The binding site on this acetyltransferase-like protein from Deinococcus poses a mixed chemical problem. A strand offers backbone hydrogen bonds, nearby helical residues present oily rings, and charged side chains lie around both. A binder must cover the nonpolar surface while compensating polar groups for the water they lose.

Target sequence: MTGDLQVRNDAAQSRYELTQGGEVLGYAEYEAQGDTLDFTHTQVSEEHQGEGLGERLVRGALDDVRAQGQKVIASCPFVGSFIRKHAEYGDLLA

Starting minibinder, 64 residues: SEFVDLDKLTPEEIEILRELAASPEGRALARRMARDPEYRKVGYIYLQYADIGVPIEELLRMFA

All structures and binding outcomes here are computed, and none has been checked by experiment.

## Trial 1: Positions 2, 35 and 52

What happens with isoleucine in place of the binder's Glu2, lysine in place of Arg35 and valine in place of Ile52?

Prediction: Computed binding is essentially unchanged, so the starting design stays. Val52 loses target Ser81 but still touches Glu55, Phe78 and Phe82. The other swaps leave their contacts as they were.

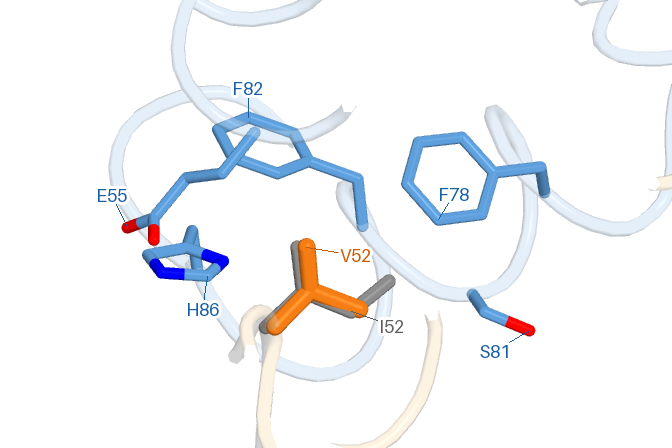
Valine (orange) in place of Ile52 (gray), with target Glu55, Phe78, Ser81 and Phe82 (blue). Throughout, dashed lines are the polar contacts of just the one model drawn; the description keeps to bonds found in a majority of the models.

## Trial 2: Position 62

Does valine in place of the binder's Met62 matter?

Prediction: The calculation is indifferent, and the swap is dropped. Either side chain rests against target Pro77.

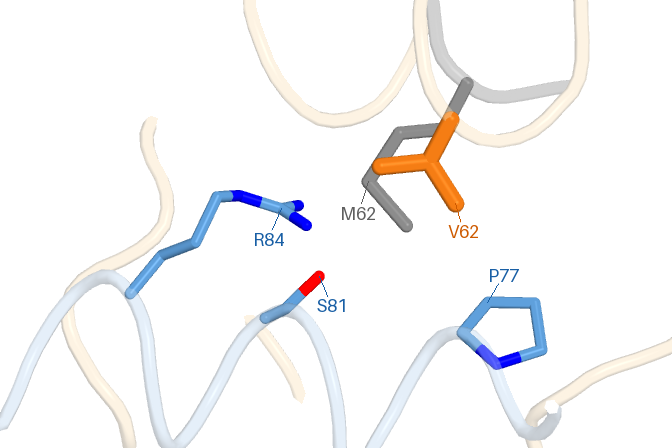
Valine in place of Met62, with target Pro77, Ser81 and Arg84.

## Trial 3: Positions 2 and 36

What about proline in place of the binder's Glu2 and glutamate in place of Asp36?

Prediction: The pair is computed to be favorable, and both swaps carry forward. Pro2 keeps the backbone hydrogen bond to target Glu46 and adds contact with Glu47, while position 36 has no lasting contact. Removing negative charge near these glutamates may help, though neither swap is tested alone.

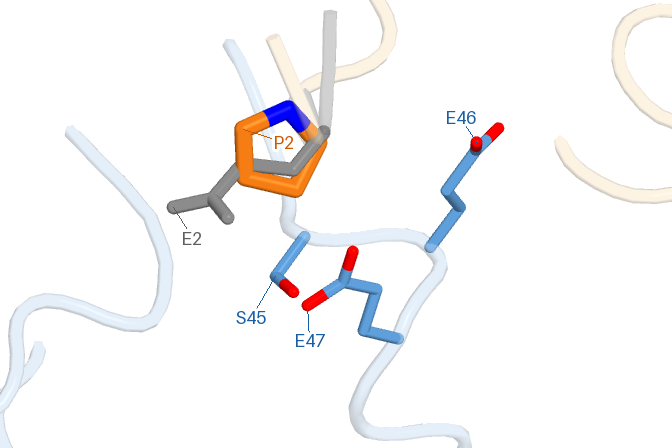
Proline in place of Glu2, with target Ser45, Glu46 and Glu47.

## Trial 4: Position 6

How does asparagine in place of the binder's Leu6 fare?

Prediction: It is strongly disfavored by the calculation, so leucine stays. The backbone bond to target Thr42 and contact with Phe78 survive, but packing against Thr42 and Val44 goes. A polar amide probably suits this largely nonpolar spot poorly.

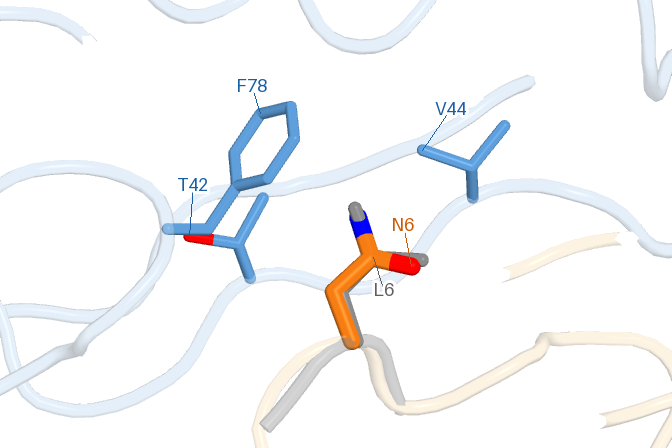
Asparagine in place of Leu6, with target Thr42, Val44 and Phe78.

## Trial 5: Positions 40, 44 and 49

What follows from tyrosine in place of the binder's Arg40, lysine in place of Tyr44 and isoleucine in place of Tyr49?

Prediction: Modelled binding is greatly reduced, and the swaps are discarded. The original residues touch target Ser45, Glu46, Gln49, Phe78 and Ser81. The variant cannot be placed reliably, so its contacts are unknown and no single swap takes the blame.

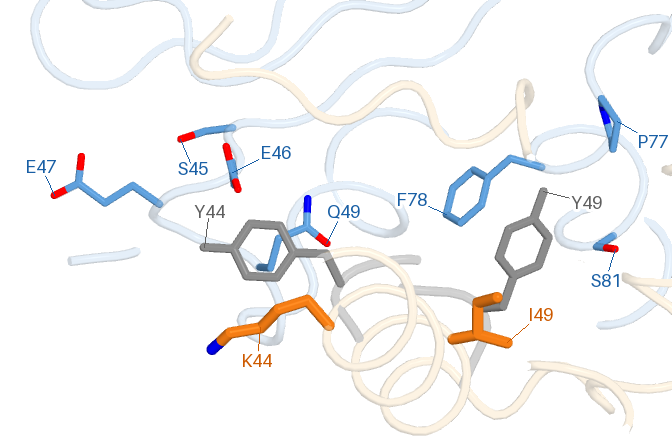
Lysine in place of Tyr44 and isoleucine in place of Tyr49, with target Glu46, Gln49 and Phe78.

## Trial 6: Positions 3 and 6

How does the binder respond to tyrosine in place of Phe3 and proline in place of Leu6?

Prediction: The pair is predicted to impair binding severely and is dropped. No dependable bound arrangement emerges. Proline lacks a backbone NH and could disrupt pairing with target Thr42, while tyrosine's hydroxyl might crowd the strands that binder Phe3 covers.

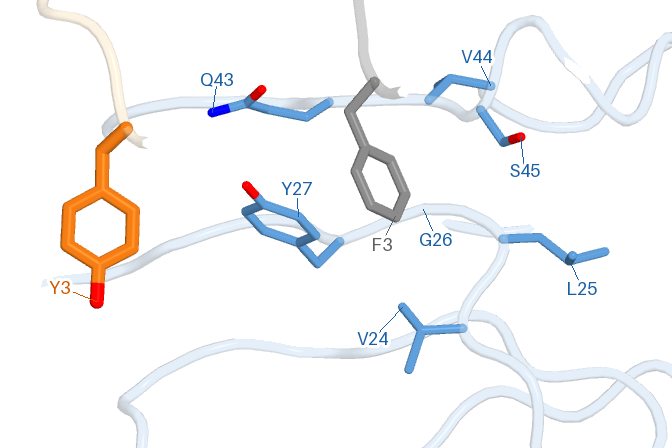
Tyrosine in place of Phe3, laid onto the earlier design's pose, with target Val24, Tyr27 and Val44.

## Trial 7: Position 44

What does glutamine in place of the binder's Tyr44 do?

Prediction: Computed binding is improved, and Gln44 joins the best design so far. Ring packing against target Ser45, Glu46 and Gln49 gives way to a hydrogen bond with the Ser45 backbone. A smaller polar group may fit this polar stretch better. Binder Phe63 also gains contact with target Pro77.

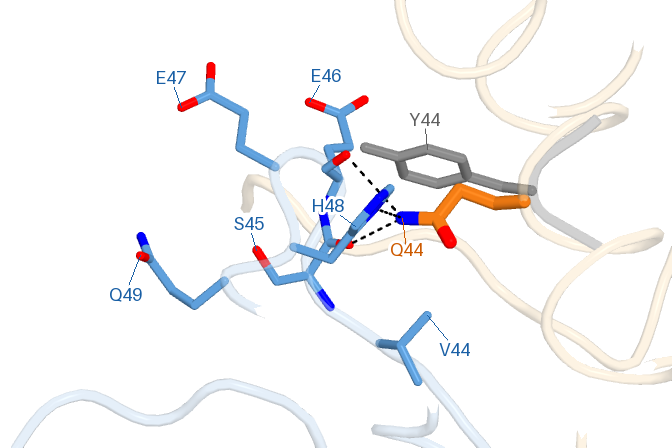
Glutamine in place of Tyr44, with target Ser45, Glu46 and Gln49.

## Trial 8: Position 52

What comes of alanine in place of the binder's Ile52?

Prediction: This swap is computed to be highly unfavorable and is rejected. Alanine still touches target Glu55, Phe78 and Phe82, and its backbone bonds to His86, but Ser81 is lost and contacts shift elsewhere. A methyl group probably fills too little space beside the aromatic rings.

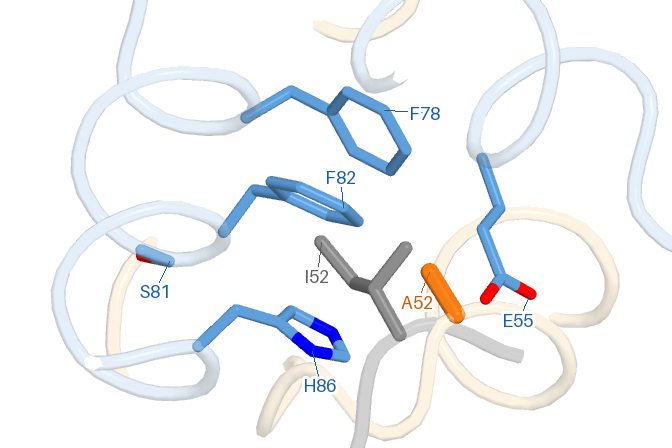
Alanine in place of Ile52, with target Phe78, Ser81, Phe82 and His86.

## Trial 9: Positions 58 and 62

What if the binder has tyrosine in place of Glu58 and serine in place of Met62?

Prediction: The calculation strongly disfavors the pair, and neither is kept. Salt bridges to target Arg84 and Lys85 vanish, along with packing against Pro77. The lost charge pairing is a plausible cause, but the effects are not separated.

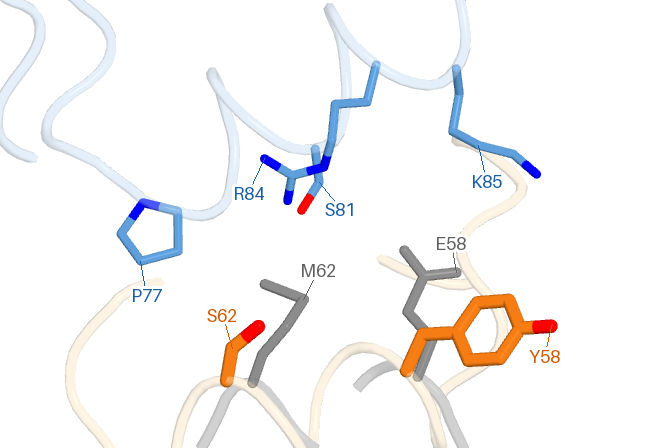
Tyrosine in place of Glu58 and serine in place of Met62, with target Pro77, Arg84 and Lys85.

## Trial 10: Position 8

Does arginine in place of the binder's Lys8 make a difference?

Prediction: Expected binding is about the same, so lysine remains. It only grazes target His41, and arginine finds no steady partner.

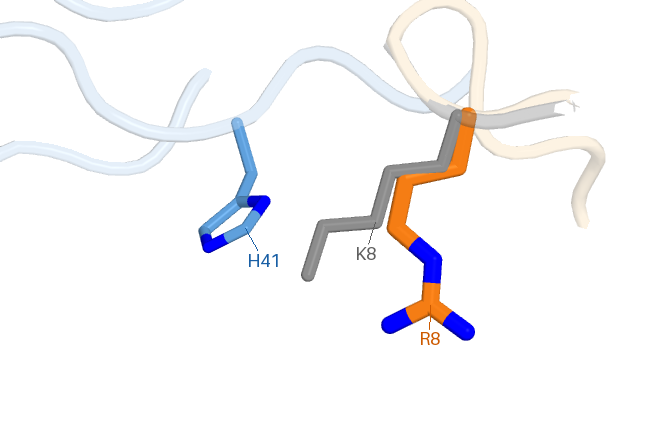
Arginine in place of Lys8, with target His41.

## Trial 11: Position 44

How does phenylalanine in place of the binder's Gln44 compare?

Prediction: It is predicted to impair binding, and glutamine stays. The ring lies against target Val44, Ser45, Glu46 and Gln49 but cannot hydrogen bond to the Ser45 backbone. Polar links to target Glu51 and Gly52 also disappear, and the added packing apparently fails to compensate.

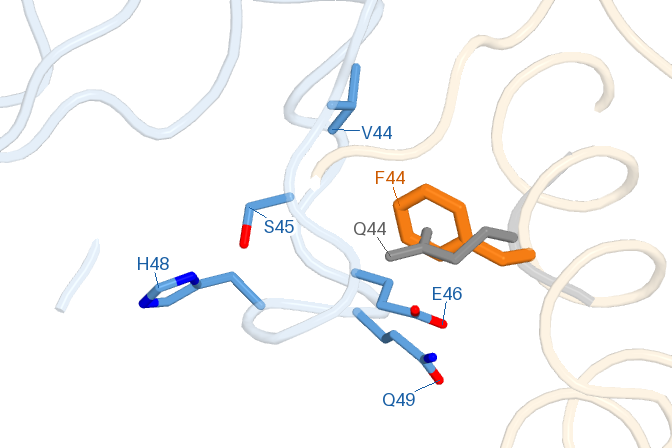
Phenylalanine in place of Gln44, with target Val44, Ser45, Glu46 and Gln49.

## Trial 12: Position 31

What is the effect of alanine in place of the binder's Arg31?

Prediction: The swap is computed to be roughly neutral and is not adopted. It removes a salt bridge to target Glu51, which suggests that this pairing adds little, perhaps because water solvates the separate charges comparably well.

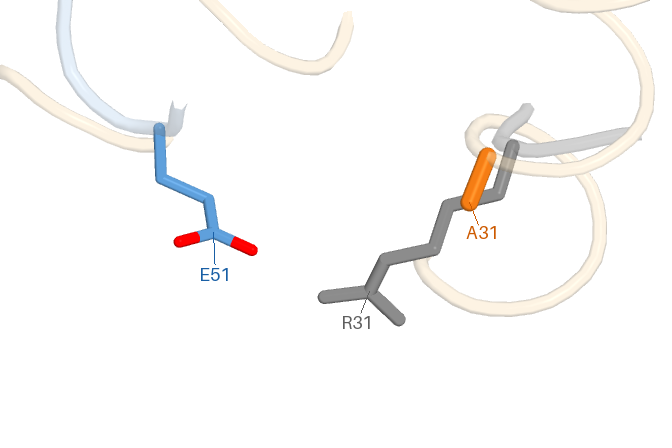
Alanine in place of Arg31, with target Glu51.

## Trial 13: Positions 5, 52 and 63

What results from glutamate in place of the binder's Asp5, glycine in place of Ile52 and leucine in place of Phe63?

Prediction: Computed binding is sharply reduced, and the set is discarded. Glu5 gains a hydrogen bond to target His41, but Gly52 gives up target Phe78, Ser81 and Phe82, and Leu63 loses target Pro77. Emptying position 52 probably contributes, given the result with alanine there.

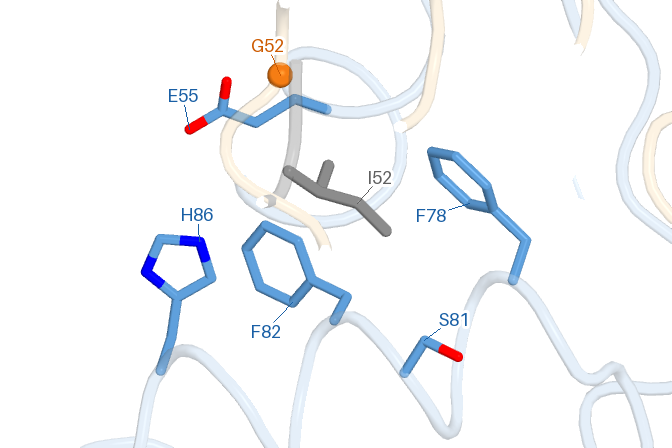
Glycine in place of Ile52, with target Glu55, Phe78 and Phe82.

## Trial 14: Position 48

Where does methionine in place of the binder's Gln48 lead?

Prediction: It is disfavored by the calculation and left behind. Methionine keeps contact with target Val44 but loses Phe78 and the hydrogen bond to the Gly54 backbone. An amide seems useful here because it can both pack and hydrogen bond.

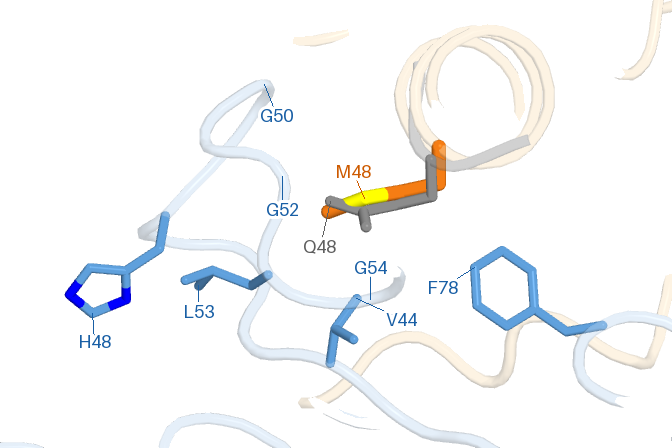
Methionine in place of Gln48, with target Val44, Gly54 and Phe78.

## Trial 15: Position 22

What does glutamate in place of the binder's Ala22 bring?

Prediction: Modelled binding is practically unchanged, and alanine stays. Neither residue makes lasting contact with the target.

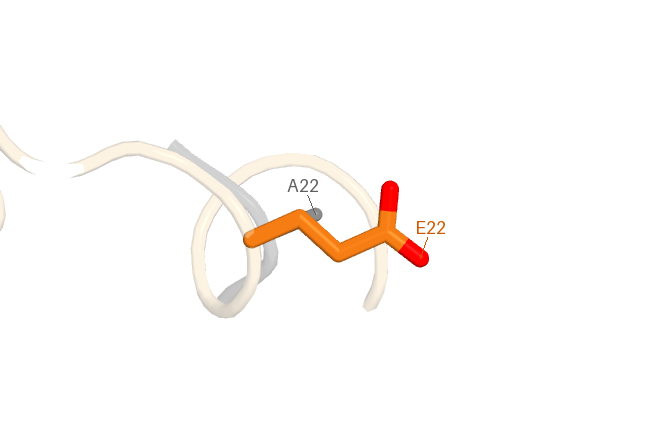
Glutamate in place of Ala22, with no target residue close enough to draw.

## Trial 16: Positions 2, 44 and 52

How about tyrosine in place of both Pro2 and Gln44 on the binder, with methionine in place of Ile52?

Prediction: Together they are computed to be very unfavorable, and none is retained. The contacts explain little: Tyr2 and Tyr44 keep the hydrogen bonds to target Glu46 and Ser45, and Met52 touches the same residues as isoleucine. Undoing the favored swap at position 44 may account for part of the loss.

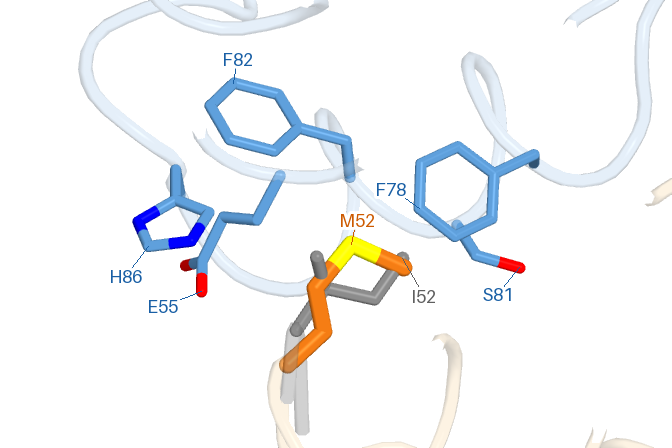
Methionine in place of Ile52, with target Glu55, Phe78, Ser81 and Phe82.

## Trial 17: Positions 16 and 26

Do arginine in place of the binder's Ile16 and glutamate in place of Gly26 alter anything?

Prediction: The calculation shows no clear preference, so the best design so far stands. Neither position engages the target steadily, before or after.

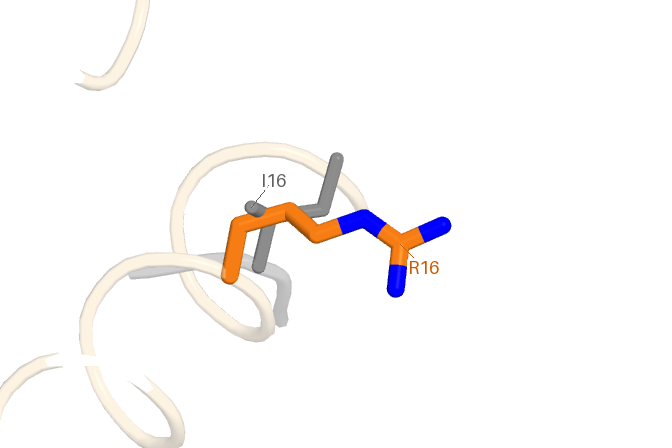
Arginine in place of Ile16, with no target residue near enough to show.

## Trial 18: Positions 6 and 49

What happens with isoleucine in place of the binder's Leu6 and histidine in place of Tyr49?

Prediction: These swaps are predicted to impair binding greatly and are dropped. Ile6 keeps leucine's contacts. His49 still touches target Phe78 but loses the bond to its backbone and the contact with Ser81. Histidine's shorter reach may be responsible, although altered branching at position 6 could also matter.

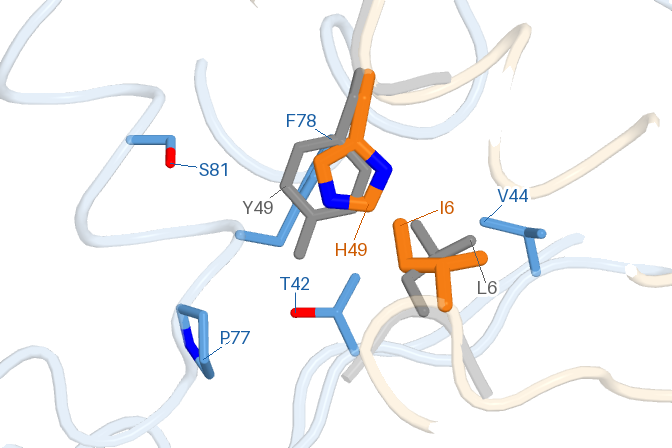
Isoleucine in place of Leu6 and histidine in place of Tyr49, with target Thr42, Val44, Phe78 and Ser81.

## Trial 19: Positions 5, 44 and 48

How does the binder fare with leucine in place of Asp5, histidine in place of Gln44 and asparagine in place of Gln48?

Prediction: The combination is favored by the calculation, and all are kept. Leu5 settles against target His41 and Gln43, which aspartate only brushes. His44 bonds to the backbone of target Glu46 instead of Ser45, and Asn48 preserves the bond to target Gly54. Added strand packing may outweigh lost contacts, including those of binder Met62 and Phe63 with target Pro77, but no swap can be credited alone.

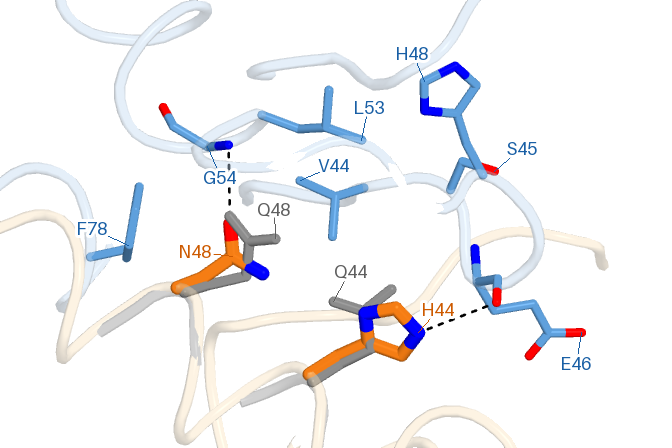
Histidine in place of Gln44 and asparagine in place of Gln48, with target Glu46, Gly54 and Phe78.

## What this target wants

The best design overall carries Pro2, Leu5, Glu36, His44 and Asn48. Its predicted binding is greatly improved over the start, and its interface is modelled with confidence.

Final sequence: SPFVLLDKLTPEEIEILRELAASPEGRALARRMAREPEYRKVGHIYLNYADIGVPIEELLRMFA

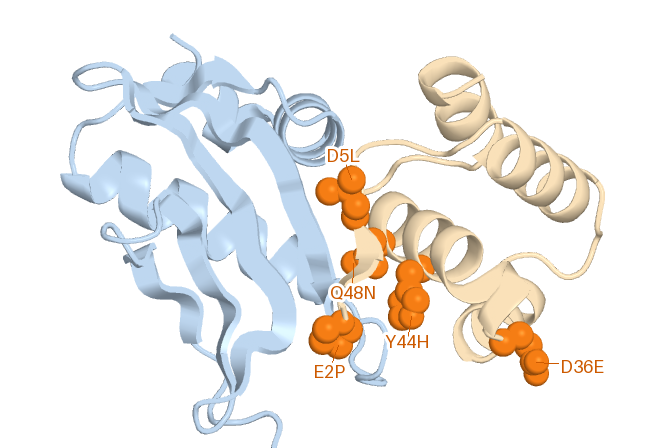
The final complex, with the target pale blue, the binder pale orange and side chains that differ from the start as orange spheres.

The predictions favor a binder whose backbone pairs with target Thr42, Val44 and Glu46. Along that segment, binder Phe3 spreads its ring over the target's strands and Leu6 supplies nonpolar packing, with Pro2 and Leu5 supported only in combinations.

On the binder's third helix, they favor moderately sized polar side chains at 44 and 48 that hydrogen bond to target backbone, and a branched hydrophobic residue at 52 against target Phe78 and Phe82. Binder Tyr49 beside target Phe78, and Glu58 facing target Arg84 and Lys85, also seem worth keeping, although neither is changed alone. Binder positions 8, 16, 22, 26 and 31 tolerate the swaps tried.

The calculations argue against a small polar residue at binder position 6, phenylalanine or tyrosine at 44, methionine at 48 and a tiny side chain at 52.